# Antibody Fv substitutions at a helical site on an Hpt domain

A helix-borne phenylalanine, set among aliphatic and charged side chains, marked the site examined on the Hpt domain-containing protein of Negativibacillus massiliensis. The binder was an antibody Fv. All structures were predicted, and each effect was inferred by comparing computed interfaces rather than by measurement.

Target sequence: MDFLAAMESIGVDSQTVLRRFSGMEMLWKKFVFRFPEDPTYSSLEQAVLKQEDEEIERQAHALKGVAANLGFDQLSQHANQIVQLVRQRPEGYRDMIKQEWEQLKAVYQKVLDAINCCKQ

Starting Fv: VH: EVQLVQSGAEVKKPGSSVKVSCKASGGTFSNYSYSWVRQAPGQGLEWMGGINPELDYTNYAQKFQGRVTITADESTSTAYMELSSLRSEDTAVYYCARPDSLYFPDILSWGQGTLVTVSS VL: NFMLTQPHSVSESPGKTVTISCTRSSGEIDDANIYWYQQRPGSAPTTVIYRDDERSSGVPDRFSGSIDSSSNSASLTISGLKTEDEADYYCQSFQVPIIRSVFGGGTKLTVL

Numbering ran sequentially along each chain, without an antibody numbering scheme. Each mutant was made from and compared with the current lead, initially the starting Fv.

## Heavy-chain loops near target F31 and R34

Heavy-chain L55R appeared to compromise predicted binding. The CDR-H2 leucine had rested against target K30 and F31, whereas the mutant could not be placed reliably. A positive charge was probably ill suited to a nonpolar patch bordered by target K30 and R34.

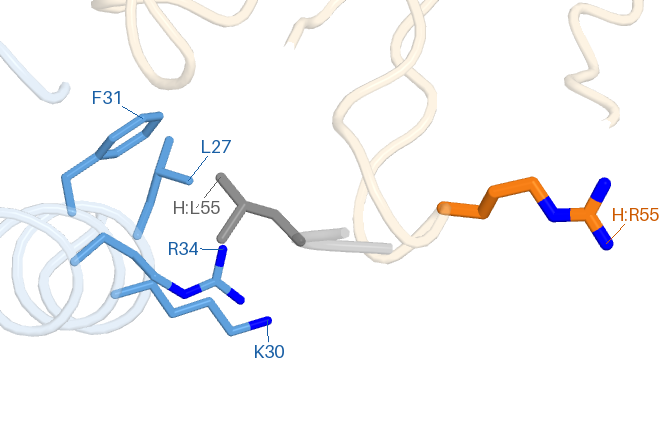
Heavy-chain L55R overlaid on the earlier pose near target K30, F31 and R34, with the old side chain gray, the new one orange and target residues blue. These views use one predicted model apiece and draw its polar contacts as dashes; the text counts only contacts that most of the models share.

Heavy-chain Y57F/Y103F with light-chain I99A appeared to impair modelled binding. Heavy-chain Y57 had contacted target M24, heavy-chain Y103 had met target R34 and D38, and light-chain I99 had grazed target L27. No dependable pose emerged, and the loss of the hydroxyls could not be separated from the shortening of the isoleucine.

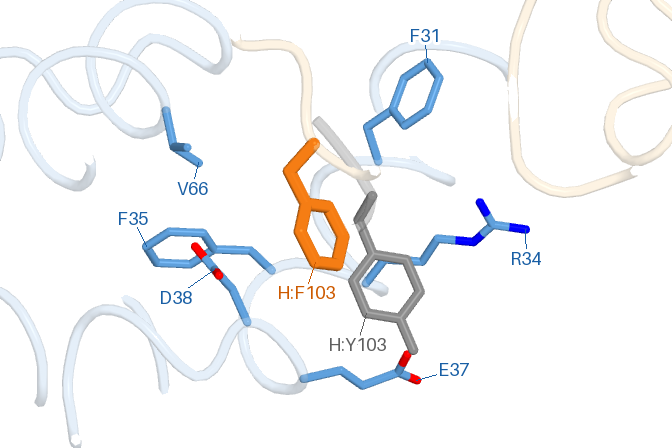
Heavy-chain Y103F beside target F31, R34 and D38.

With heavy-chain Y57F/Y103W/F104D, predicted affinity worsened. The tyrosines had contacted target M24, R34 and D38, and heavy-chain F104 had lain against target F31, V66 and L70. The mutant's placement was uncertain. Burying aspartate in that hydrophobic patch was a plausible cost, although it was not tested alone.

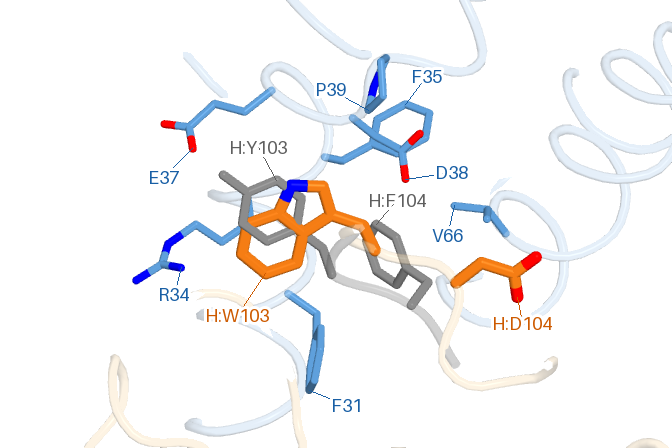
Heavy-chain Y103W/F104D overlaid on the earlier pose near target F31, R34, D38 and V66.

For heavy-chain Y103L/F104T with light-chain P97L, predicted affinity was higher, and this mutant became the current lead. In a shifted pose, heavy-chain L103 kept target R34 and D38 and reached F31 and V66. Heavy-chain T104 hydrogen-bonded to target T40 and touched A62 and V66. Light-chain L97 contacted target F21, F31 and L70, where proline had met R20 and F21.

The leucines thus seemed to take over nonpolar surface vacated by the phenylalanine. Elsewhere, light-chain R51 reached target A62, light-chain D53 formed a salt bridge with target R87, and light-chain D31 lost its bridge to target R19.

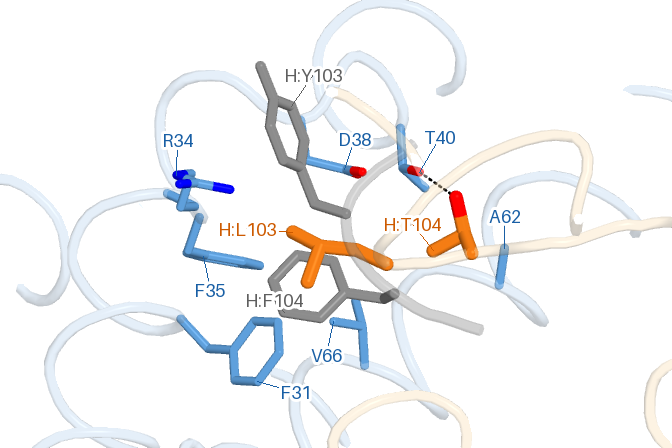
Heavy-chain Y103L/F104T among target F31, R34, T40, A62 and V66.

## CDR-L2 and CDR-H2 on either flank

Light-chain D53I appeared neutral for predicted binding and was not retained. The salt bridge to target R87 gave way to packing against H61. Heavy-chain L103 also gained target F35, while heavy-chain Y57 lost target M24, so the exchanges may have offset one another.

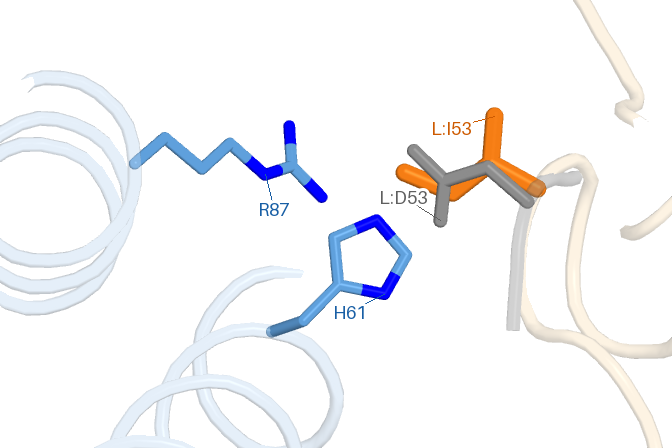
Light-chain D53I beside target H61 and R87.

Heavy-chain E54Q/L55I with light-chain E54T appeared to weaken modelled binding. Heavy-chain Q54 still touched target R34, but a backbone hydrogen bond replaced the salt bridge. Heavy-chain I55 kept target F31 and exchanged L27 and K30 for R34. Light-chain T54 removed a like charge near target E57 but forfeited a hydrogen bond to H61. The pose shifted, leaving the lost salt bridge as only one possible cause.

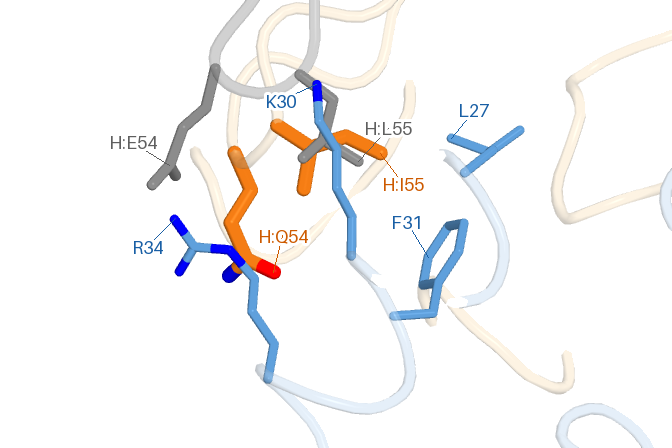
Heavy-chain E54Q/L55I near target L27, K30, F31 and R34.

With heavy-chain L55I alone, predicted affinity was maintained, and the lead stayed unchanged. Leucine had packed against target L27, K30 and F31, whereas isoleucine only brushed L27 and F31. Among other rearrangements, the light chain regained its salt bridge to target R19 and lost that to R87. This result suggested that the preceding decline involved at least one of the glutamate substitutions.

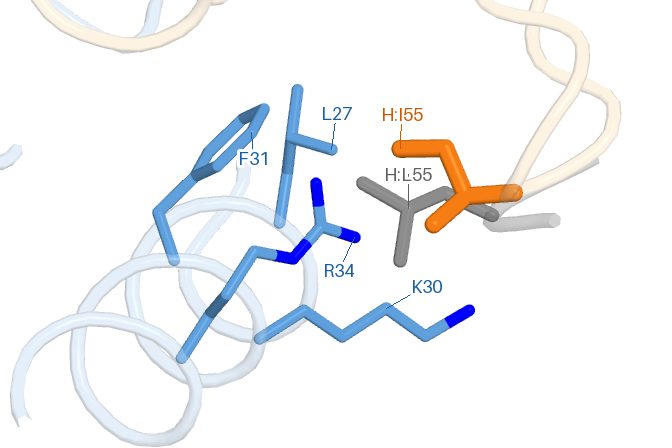
Heavy-chain L55I near target L27, K30 and F31.

## The CDR3 loops and their neighbours

For light-chain P97 restored by L97P, predicted affinity was lower than that of the current lead. Proline returned to target R20 and F21, giving up F31 and L70. The pose shifted, and light-chain I98 moved from target F21 to F31. This reversion isolated a benefit of the leucine, probably its longer reach into the hydrophobic patch.

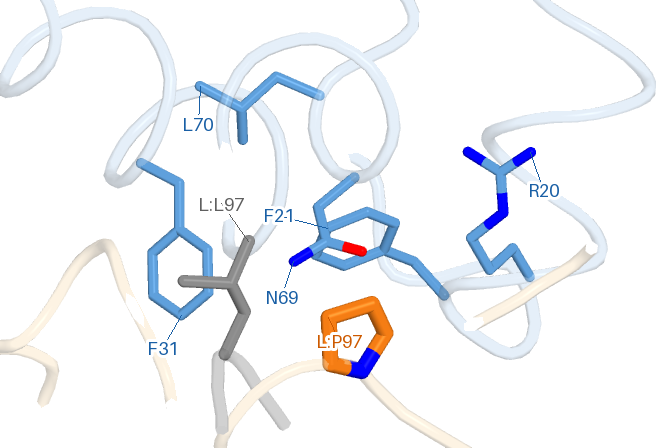
Light-chain L97P among target R20, F21, F31 and L70.

Heavy-chain L103K with light-chain D53Q appeared to compromise predicted binding severely. The leucine had contacted target F31, R34, D38 and V66, and the aspartate had paired with target R87; the mutant had no trustworthy pose. Because that salt bridge had been dispensable in light-chain D53I, lysine on a partly nonpolar surface was the likelier cause.

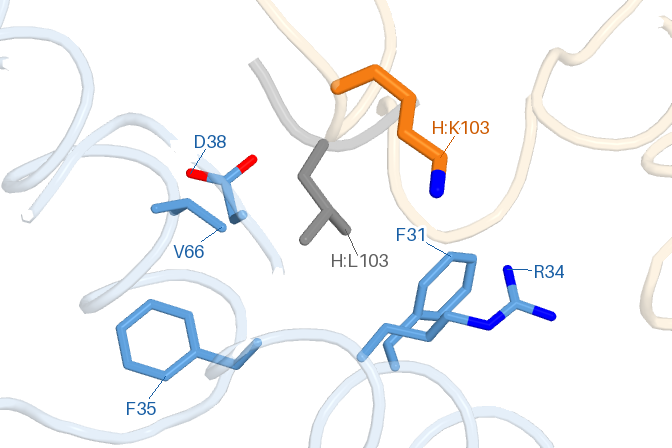
Heavy-chain L103K overlaid on the earlier pose near target F31, R34, D38 and V66.

Heavy-chain Y57I appeared to impair computed binding. Tyrosine had spanned target M24 and L27, but isoleucine reached only L27, and light-chain contacts with target A62 and R87 disappeared. The broad ring probably covered this edge of the site more effectively.

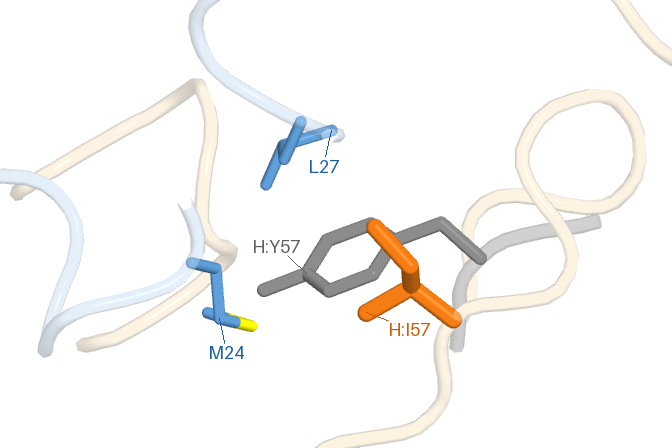
Heavy-chain Y57I beside target M24 and L27.

With heavy-chain Y57W and light-chain R51N/L97G, predicted affinity worsened greatly. The tyrosine had contacted target M24 and L27, the arginine A62, and the leucine F21, F31 and L70. No reliable complex was obtained. Removing the leucine side chain was a plausible cost, consistent with the proline reversion, but the other substitutions could have contributed.

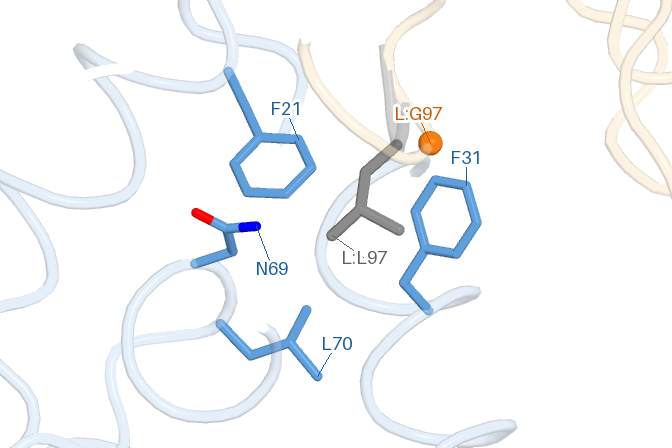
Light-chain L97G overlaid on the earlier pose near target F21, F31 and L70.

For heavy-chain T104K with light-chain R100H, predicted affinity was lower. Lysine preserved packing against target A62 and V66 but lost the hydrogen bond to T40, while histidine lost the arginine's bond to target S22. Light-chain salt bridging also switched from target R87 to R19. Either missing hydrogen bond might have mattered.

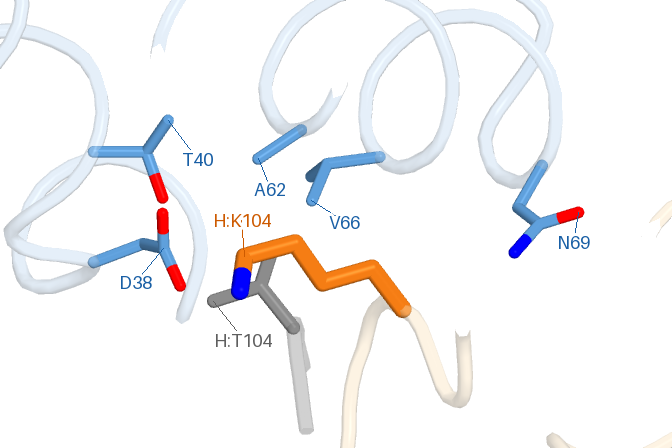
Heavy-chain T104K near target T40, A62 and V66.

## CDR-H2 against target L27, K30 and F31

Heavy-chain L55F appeared to boost predicted binding greatly and was carried forward. Phenylalanine contacted target L27, K30 and F31, as leucine had, and light-chain D53 gained a hydrogen bond to target H61. The larger, flat side chain may have filled the same space more completely.

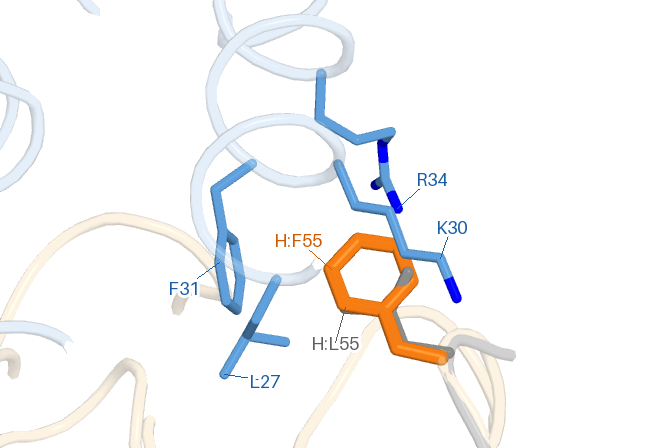
Heavy-chain L55F beside target L27, K30 and F31.

Heavy-chain F55R with light-chain D53Q appeared to impair modelled binding severely. The substitutions removed the ring facing target L27, K30 and F31 and the carboxylate engaging H61 and R87, and the mutant could not be positioned with confidence. The earlier arginine mutant likewise suggested that positive charge was unwelcome here.

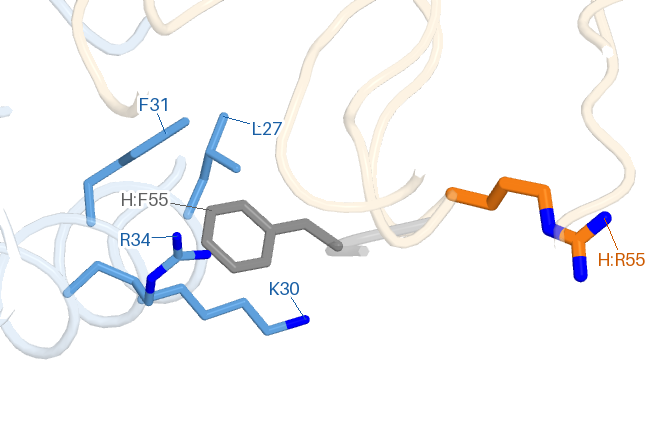
Heavy-chain F55R overlaid on the earlier pose near target K30, F31 and R34.

With heavy-chain F55W, predicted affinity declined. Tryptophan retained target L27, K30 and F31, so the contacts did not explain the difference. The bulkier indole may have fitted less closely.

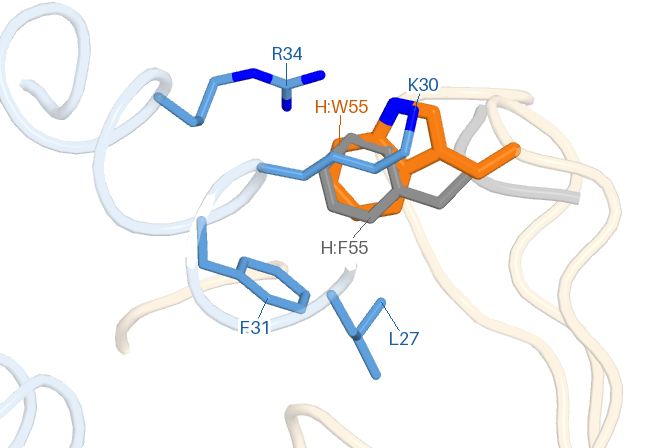
Heavy-chain F55W beside target L27, K30 and F31.

## CDR-H3 and the light-chain rim

For heavy-chain L103F with light-chain D31Y/R51K, predicted affinity was similar to that of the current lead, which was kept. Heavy-chain F103 preserved the leucine's contacts, adding target L70 and a backbone hydrogen bond to N69. Light-chain Y31 replaced a salt bridge to target R19 with a hydrogen bond to its backbone. Light-chain K51 lost the arginine's contacts with target H61 and A62, and light-chain D53 disengaged from target H61 and R87. Heavy-chain gains may have balanced light-chain losses.

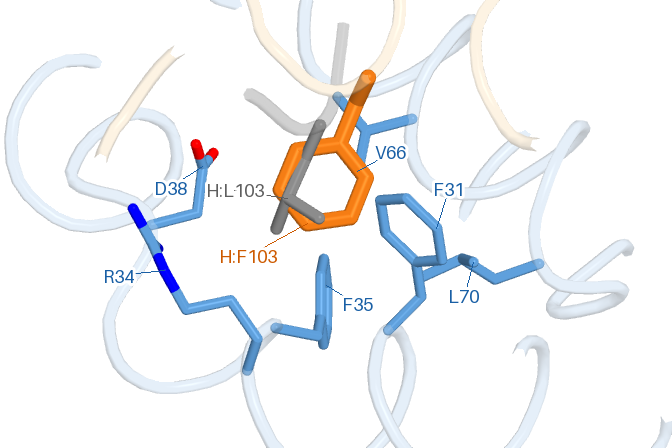
Heavy-chain L103F among target F31, R34, D38, V66 and L70.

Heavy-chain L102I with light-chain A32N appeared to improve predicted binding, and both substitutions were retained. The leucine had contacted target F31, whereas isoleucine only skimmed R34. Light-chain position 32 made no persistent contact in either form. New contacts arose elsewhere: heavy-chain P105 met target G65, while light-chain N33 and R51 hydrogen-bonded to target N69 and the H61 backbone, respectively. The benefit was therefore probably indirect and could not be assigned to either substitution.

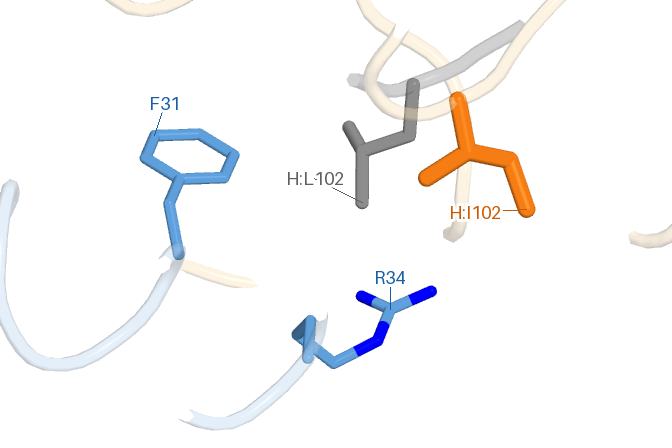
Heavy-chain L102I near target F31 and R34.

## The assembled interface

The best design overall carried heavy-chain L55F/L102I/Y103L/F104T and light-chain A32N/P97L. Its predicted binding was far better than that of the starting Fv, and its interface was modelled with confidence.

Final Fv: VH: EVQLVQSGAEVKKPGSSVKVSCKASGGTFSNYSYSWVRQAPGQGLEWMGGINPEFDYTNYAQKFQGRVTITADESTSTAYMELSSLRSEDTAVYYCARPDSILTPDILSWGQGTLVTVSS VL: NFMLTQPHSVSESPGKTVTISCTRSSGEIDDNNIYWYQQRPGSAPTTVIYRDDERSSGVPDRFSGSIDSSSNSASLTISGLKTEDEADYYCQSFQVLIIRSVFGGGTKLTVL

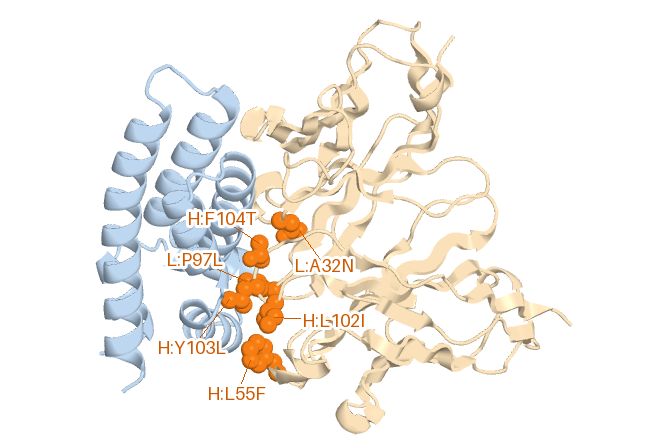
The whole final complex, with the target pale blue, the binder pale orange and side chains differing from the start as orange spheres.

The predictions favored hydrophobic coverage of target F31 from several sides: phenylalanine at heavy-chain 55, leucine at light-chain 97, and leucine or possibly phenylalanine at heavy-chain 103. Tyrosine at heavy-chain 57 extended that coverage to target M24 and L27, while a small threonine was accommodated at heavy-chain 104.

Around this core, the favored design paired heavy-chain E54 with target R34, light-chain D31 with target R19 and R20, light-chain R51 with target H61, and light-chain R100 with target S22, although none of these was tested alone. The salt bridge from light-chain D53 appeared replaceable. The predictions disfavored arginine at heavy-chain 55, enlarging its phenylalanine to tryptophan, and shorter side chains at heavy-chain 57 or light-chain 97. Less directly, the combined mutants argued against charged residues at heavy-chain 103 and 104.